User: The target is a DUF6884 domain-containing protein from Methanomicrobiales.

Target sequence: MNTGGKILCVISCGSRKIWDDSSGRDAGPTPARNVYTGNFARLNQKYAERFYPESWCILSARYGFLMPDDVVSGNYNVRITDPEAISIENLQEQAQRLGLDRFDRVVVVAGRDYVTAVRRALPKIRVDAPLAGAGGIGGMMKRVRMALERGEPLEARN

Starting minibinder: MEEELEELKEELRALVEGMSMEQKRELMAFAERELERELPLVQIVVPDGDPDAFFAALYALVDTGRYPRRLARFLRRVIRGARLIRRRR

Folding the sequences together gives this model.
Amino acid sequence: MNTGGKILCVISCGSRKIWDDSSGRDAGPTPARNVYTGNFARLNQKYAERFYPESWCILSARYGFLMPDDVVSGNYNVRITDPEAISIENLQEQAQRLGLDRFDRVVVVAGRDYVTAVRRALPKIRVDAPLAGAGGIGGMMKRVRMALERGEPLEARN
Amino acid sequence: MEEELEELKEELRALVEGMSMEQKRELMAFAERELERELPLVQIVVPDGDPDAFFAALYALVDTGRYPRRLARFLRRVIRGARLIRRRR
């Protein structure tokens, strides 16, 4: 992963995963890029792949930062607000181990709770939240969809 | 290189199938350290440190066809570790 002078795009996971779909129930261990199947997650992943193809990852409530080729062994059901979610201390340690603290800036394409978690995990790095103020999942998806249609990444919102 | 990876994967699978659960846990710990060294940006995440889930996920990583040279080096080291672990009684 190339971090010099670069932006990391973090997208949220979603509750719906490949193993929840009837076609994927028996899929076995799966790369993170193929795990999350909900509409918001898929749209955000298209965004990340389009504008940040070499520098994007997923924030999982259970496993923390997942790089696209990381292998997830099976289903889980943990929300970022759950007491069982990865601790901020462990998320900080993971971010350091993965070198995420070497990026100049992080763009979090996700809702507020995920933005908060990334800010706490990477407290010394500028974190942009372009979906802030969108008025819910529908508004957020509209912003992401419009950026894809225009072929230009979303402007920073702090 | 794809043929070599498949051969290495099959060799590791055979060694692991012959292991006790304690041996599998030891090999998993070793494999996690070797994966971090060889591919620090590639993680295998499993619930509760389950070694059967870990090795199934490792084989799925190999099946992606990504990082063939690094995975080949990684697999050779893990196979060597597996042989050492199996020789102990």
């Amino acid at each position: 992963m190339n971090t010099g002078g670069k932006i990391l795009c973090v997208i949220s996971c979603g509750s719906r995963k490949i193993w929840d779909d009837s076609s994927g129930r028996d899929a076995g261990p799966t790369p993170a890029r193929n795990v999350y199947t909900g509409n918001f997650a898929r749209l955000n992943q298209k965004y990340a792949e389009r504008f940040y193809p070499e520098s994007w990852c997923i924030l999982s409530a259970r496993y923390g930062f997942l790089m696209p080729d990381d292998v997830v062994s099976g289903n889980y059901n943990v929300r970022i607000t759950d007491p069982e979610a990865i601790s901020i201390e462990n998320l900080q340690e993971q971010a350091q181990r993965l070198g995420l603290d070497r990026f100049d800036r992080v763009v979090v394409v996700a809702g507020r709770d995920y933005v908060t978690a990334v800010r706490r995990a990477l407290p010394k790095i500028r974190v942009d939240a372009p979906l802030a103020g969108a008025g819910g999942i529908g508004g957020m998806m509209k912003r992401v969809r419009m950026a894809l249609e225009r072929g230009e990444p979303l402007e920073a919102r702090n | 290189m794809e043929e070599e990876l498949e051969e290495l994967k099959e060799e590791l699978r055979a060694l692991v199938e012959g292991m006790s659960m304690e041996q599998k846990r030891e090999l998993m710990a070793f494999a996690e350290r070797e994966l971090e060294r060889e591919l620090p940006l590639v993680q295998i995440v499993v619930p509760d440190g389950d070694p059967d889930a870990f090795f199934a996920a490792l084989y799925a990583l190999v099946d992606t066809g990504r990082y063939p040279r690094r995975l080949a080096r990684f697999l050779r080291r893990v196979i060597r570790g597996a042989r050492l672990i199996r020789r102990r009684r």

Model: Every structure and every effect on binding described here comes from computation rather than experiment.

User: What happens with arginine in place of the binder's Val45 and isoleucine in place of Ala57? Val45, in a loop, packs against target Tyr63, Leu66 and Val72 and hydrogen-bonds through its backbone to Val71 and Ser73. Ala57, in helix 3, touches target Pro29, Val71 and Ser73.

Model: The pair is predicted to destabilize the complex greatly. No reliable binding mode emerges, perhaps because one or both larger side chains cannot fit.

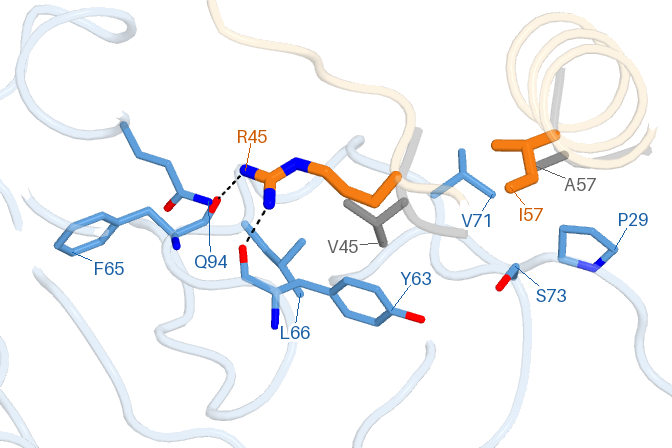
Arg45 and Ile57 with target Pro29, Tyr63, Leu66, Val71 and Ser73, with old side chains gray, new ones orange and target residues blue. Only one of the repeated predictions is pictured each time, with dashes for its possible hydrogen bonds; only those that persist from model to model count as bonds in the text.

User: And glutamate in place of both Pro47 and Ala56? Pro47 grazes target Arg62, Tyr63 and Ser73, while Ala56 rests on target Pro29.

Model: This variant is predicted to bind better and becomes the parent sequence. Glu47 forms a salt bridge with target Arg62 and a hydrogen bond to Tyr63, and binder Val42 now meets target Asp69. Glu56 only brushes Pro29, so Glu47 is the likelier contributor.

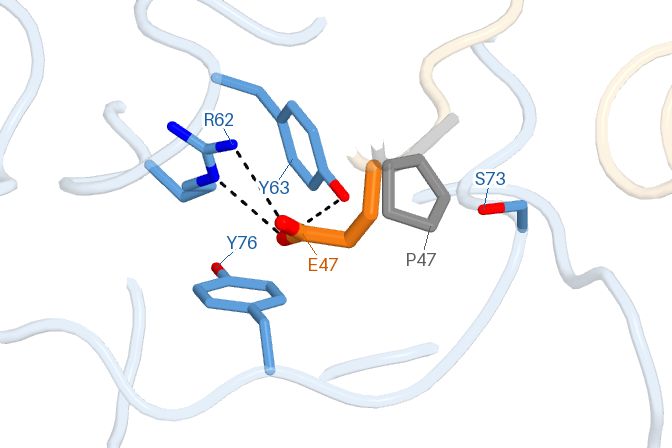
Glutamate at position 47 with target Arg62, Tyr63, Ser73 and Tyr76.

User: What about isoleucine in place of Leu41 and tyrosine in place of Ala53? Leu41 lies against target Met1, Met67 and Leu98, and Ala53 skims target Ser73.

Model: Predicted binding is far worse, with no dependable placement of the binder. Isoleucine's branching near the backbone or tyrosine's bulk could be responsible.

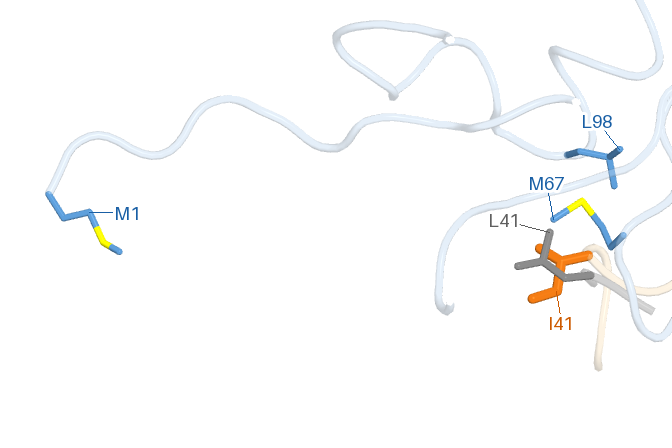
Isoleucine at position 41 with target Met1, Met67 and Leu98.

User: Suppose arginine goes in place of Glu56, which brushes target Pro29, and serine in place of Ala57, which touches target Pro29, Val71 and Ser73.

Model: The substitutions are predicted to be beneficial, and both carry forward. Arg56 still only brushes Pro29, while Ser57 keeps Pro29 and Val71. Serine seems small enough to fit, but these contacts do not explain the gain.

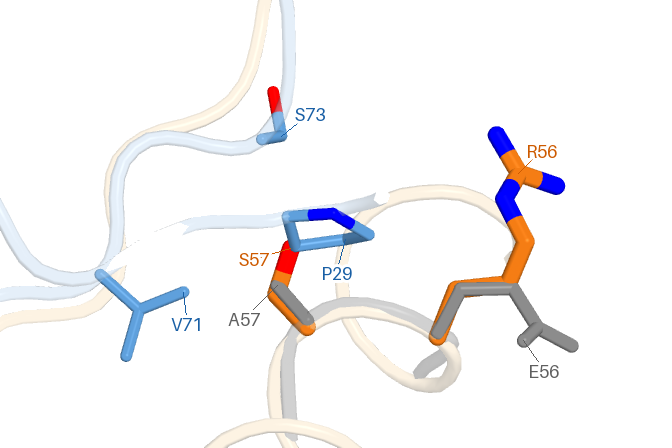
Arg56 and Ser57 with target Pro29, Val71 and Ser73.

User: How about arginine in place of Glu7, in helix 1, and alanine in place of Leu75, in helix 4? Neither has a lasting contact with the target.

Model: They are predicted to stabilize the complex and join the parent sequence. Neither new residue engages the target, and binder Gln43 loses its hydrogen bond to target Gln94 and its packing on Leu98. Any benefit is presumably indirect.

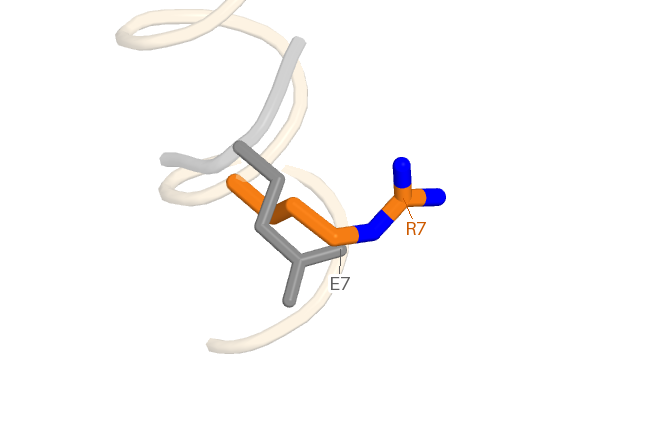
Arginine at position 7, with no target residue near enough to show.

User: What if isoleucine goes in place of Val42, which packs against target Asp69, and serine in place of Thr64, which grazes target Pro31?

Model: The predicted effect is strongly deleterious. Ile42 keeps Asp69, while Ser64 has no stable contact. Binder Leu41 trades target Met67 for Leu98, and Gln43 recovers its lost contacts. These modest shifts leave the large drop unexplained.

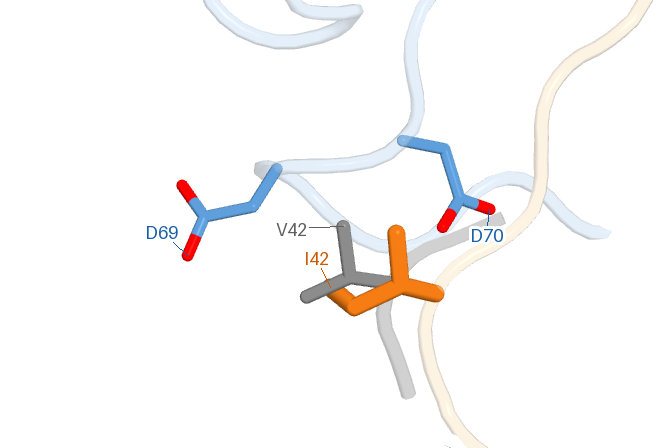
Isoleucine at position 42 with target Asp69 and Asp70.

User: Consider glutamate in place of Ser57, which sits against target Pro29 and Val71, with phenylalanine in place of Thr64, near target Pro31.

Model: This variant is predicted to bind far worse, and its position on the target is uncertain. As with isoleucine, a larger residue at 57 may crowd the site, though Phe64 could also contribute.

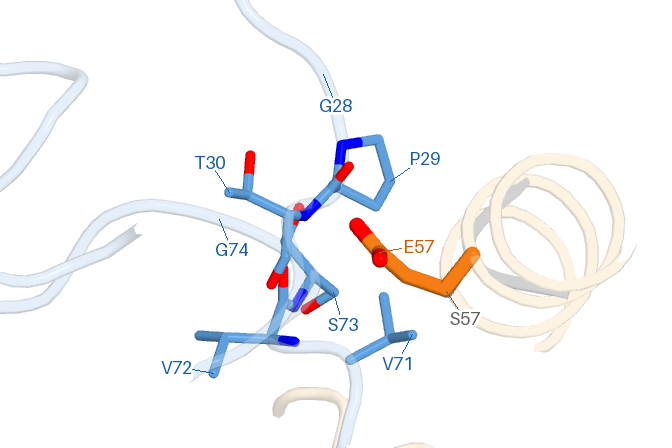
Glutamate at position 57, laid onto the parent's pose, with target Pro29, Val71 and Ser73.

User: And proline back in place of Glu47, with isoleucine in place of Ala53? Glu47 bonds to target Arg62 and Tyr63, and Ala53 skims target Ser73.

Model: A large destabilization is predicted, and no trustworthy pose remains. Proline cannot make glutamate's polar bonds, but the starting design docks with Pro47, which casts suspicion on the extra bulk at 53.

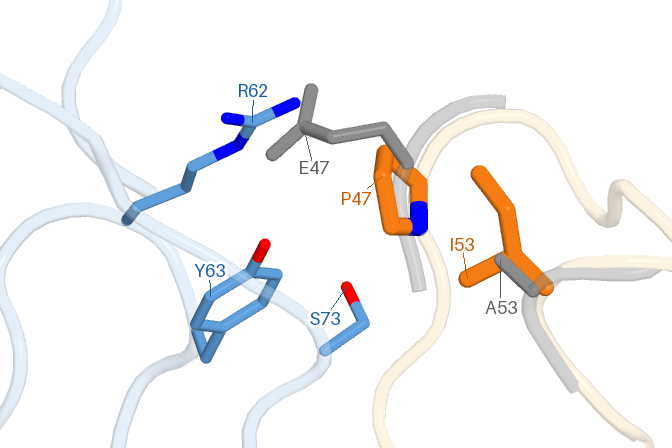
Pro47 and Ile53 with target Arg62, Tyr63 and Ser73.

User: What about valine in place of Leu41, now against target Met1 and Met67, and alanine in place of Leu61, which packs from helix 3 onto target Val71?

Model: Together they are predicted to be strongly deleterious. Val41 only grazes target Met67, Asp70 and Leu98, and Ala61 hardly reaches Val71. Binder Val42 stops packing on target Asp69, and binder Tyr67 loses its hydrogen bond there, although Gln43 regains contacts. The shorter side chains probably leave hydrophobic surface uncovered.

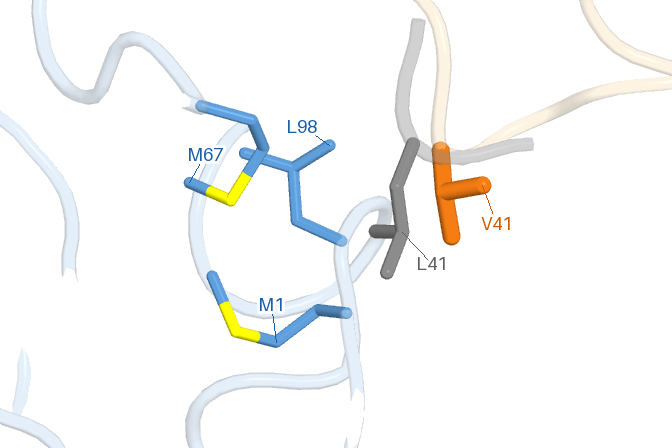
Valine at position 41 with target Met1, Met67 and Leu98.

User: How does tyrosine in place of Phe54 fare, with glutamate in place of Arg80? They sit in helices 3 and 4, without consistent target contacts.

Model: Better binding is predicted, making this the parent sequence. Neither new residue engages the target, but binder Leu41 and Gln43 both pack against target Leu98 again. The substitutions may subtly reposition that loop.

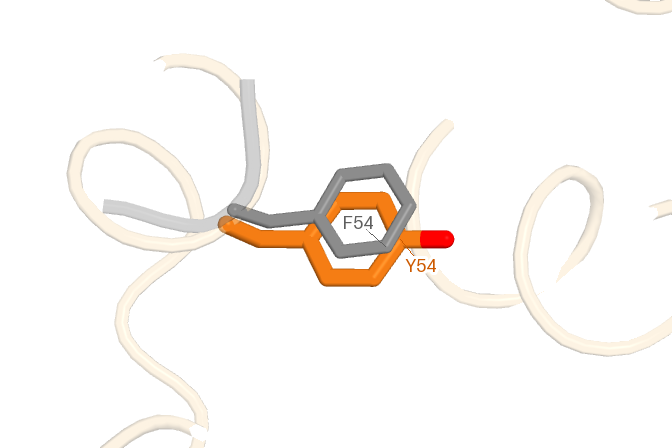
Tyrosine at position 54, with no target residue near enough to show.

User: Take tyrosine in place of Glu36, which lies against target Arg97 from helix 2, and alanine in place of Leu61, on target Val71.

Model: The complex is predicted to be much less stable. Tyr36 still meets Arg97, but Ala61 scarcely reaches Val71, and binder Ser57 loses Val71 too. Poorer packing there is a plausible cause, as is removing a negative charge beside Arg97.

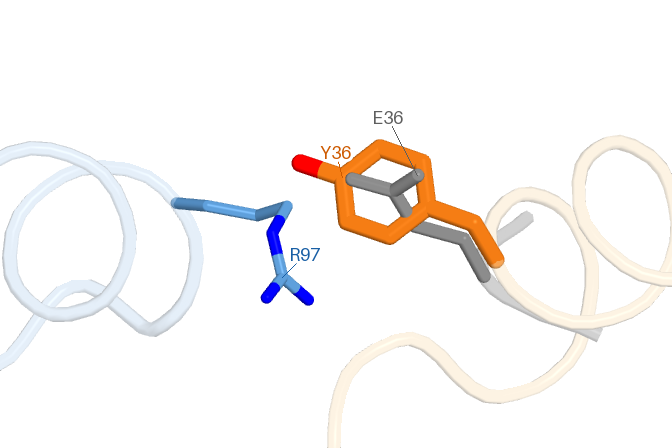
Tyrosine at position 36 with target Arg97.

User: And glutamine in place of Arg56, which brushes target Pro29, with asparagine in place of Arg66? Binder Arg66 forms a salt bridge with target Asp69 but lies near the like-charged Arg33.

Model: The pair is predicted to be neutral, so the parent sequence stays. Gln56 still brushes Pro29, Asn66 only grazes Asp69, and binder Ser57 loses target Val71. Relief from repulsion by Arg33 may offset the missing salt bridge.

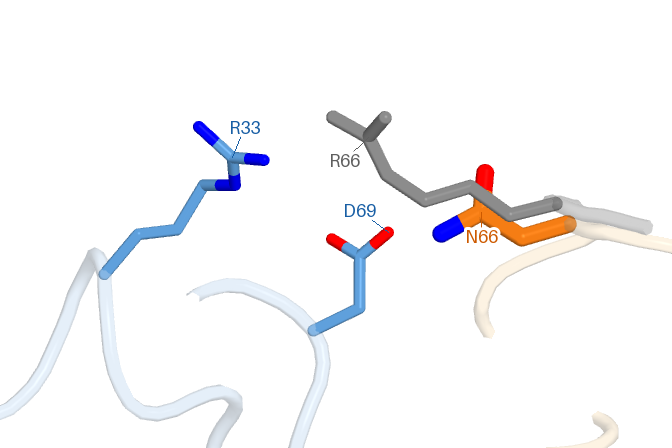
Asparagine at position 66 with target Arg33 and Asp69.

User: What about leucine in place of Pro40, which skims target Leu98, and valine in place of Leu61, on target Val71?

Model: This variant is predicted to bind far worse. Leu40 has no lasting contact and Val61 hardly reaches Val71. Binder Leu41 loses target Met1 and Leu98, and Val42 loses Asp69. Valine may be too short, and proline may have been holding the loop in shape.

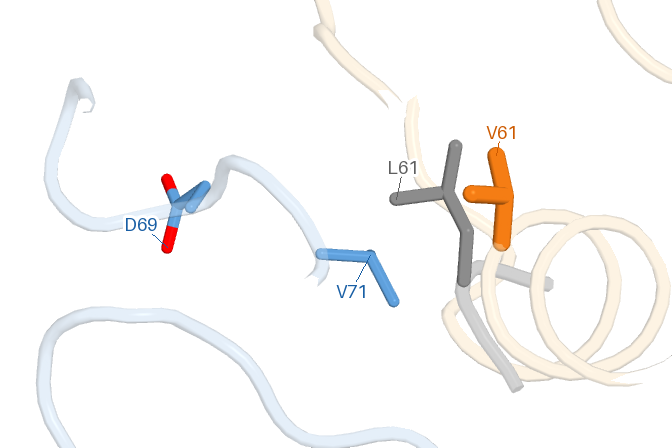
Valine at position 61 with target Asp69 and Val71.

User: Suppose valine goes in place of Ile44, which grazes target Val71, and tyrosine in place of Arg66, the partner of target Asp69.

Model: That is predicted to be deleterious, though less severely. Val44 still grazes Val71, and Tyr66 packs against Asp69 without a salt bridge. Binder Val42 loses Asp69 and Ser57 loses Val71. Since the asparagine variant gives up the bridge at no net predicted cost, tyrosine's bulk or the smaller Val44 may matter more.

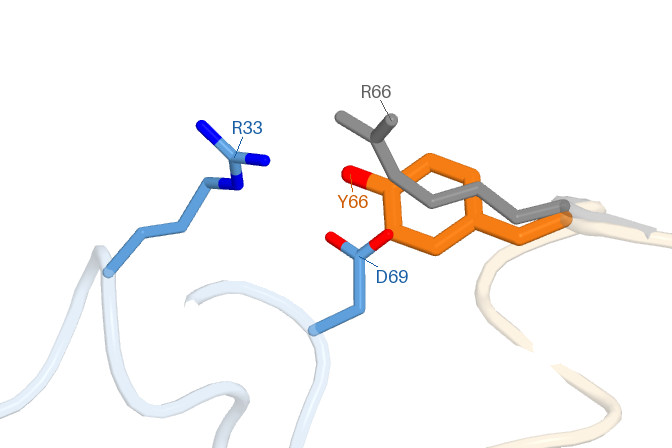
Tyrosine at position 66 with target Arg33 and Asp69.

User: And alanine in place of Val45, which packs against target Tyr63, Leu66 and Val72, with glutamine in place of Leu61, on target Val71?

Model: They are predicted to destabilize the complex greatly. Ala45 keeps its backbone bonds but loses Leu66. Gln61 packs against Val71 and hydrogen-bonds to the backbone of target Asp69 and Val71, and binder Ala60 also reaches Val71. However, binder Gln43 loses its backbone bond to Val71, Leu41 loses target Met1, and Val42 loses Asp69. The new polar bonds apparently cannot make up for the disturbed loop.

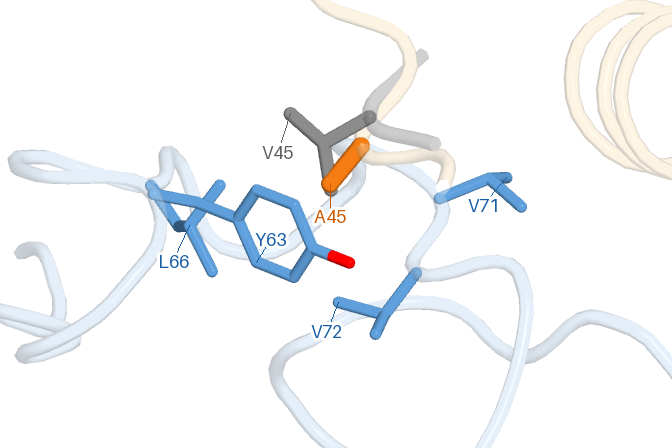
Alanine at position 45 with target Tyr63, Leu66, Val71 and Val72.

User: Which design comes out best?

Model: The one carrying Arg7, Glu47, Tyr54, Arg56, Ser57, Ala75 and Glu80, which is predicted to bind far better than the start: MEEELERLKEELRALVEGMSMEQKRELMAFAERELERELPLVQIVVEDGDPDAYFRSLYALVDTGRYPRRLARFARRVIEGARLIRRRR

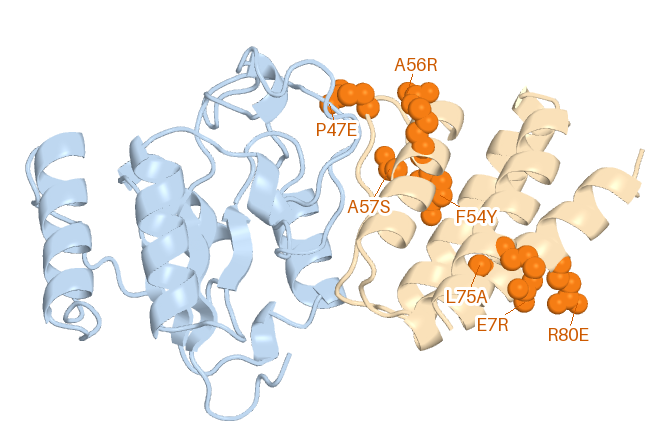
The whole final complex, with the target pale blue, the binder pale orange and side chains that differ from the start as orange spheres.

User: What does this target want from a binder?

Model: The predictions favor a loop that pairs its backbone with target Val71 and Ser73, through binder Gln43 and Val45. Gln43 also hydrogen-bonds to target Phe65, Asp70, Gln94 and Arg97. Around it, they favor leucine at 41 against target Met1 and Leu98, valine at 45 against Tyr63, Leu66 and Val72, and glutamate at 47 for Arg62 and Tyr63.

In helix 3, they favor leucine at 61 over target Val71 and small residues at 53 and 57, while position 56 tolerates variety. Binder Val42, Arg66 and Tyr67 meet target Asp69, though the salt bridge appears dispensable.

The predictions argue against bulk at 53 or 57 and against replacing Leu41, Val45 or Leu61. Because every variant carries two substitutions, these preferences for individual positions remain inferences.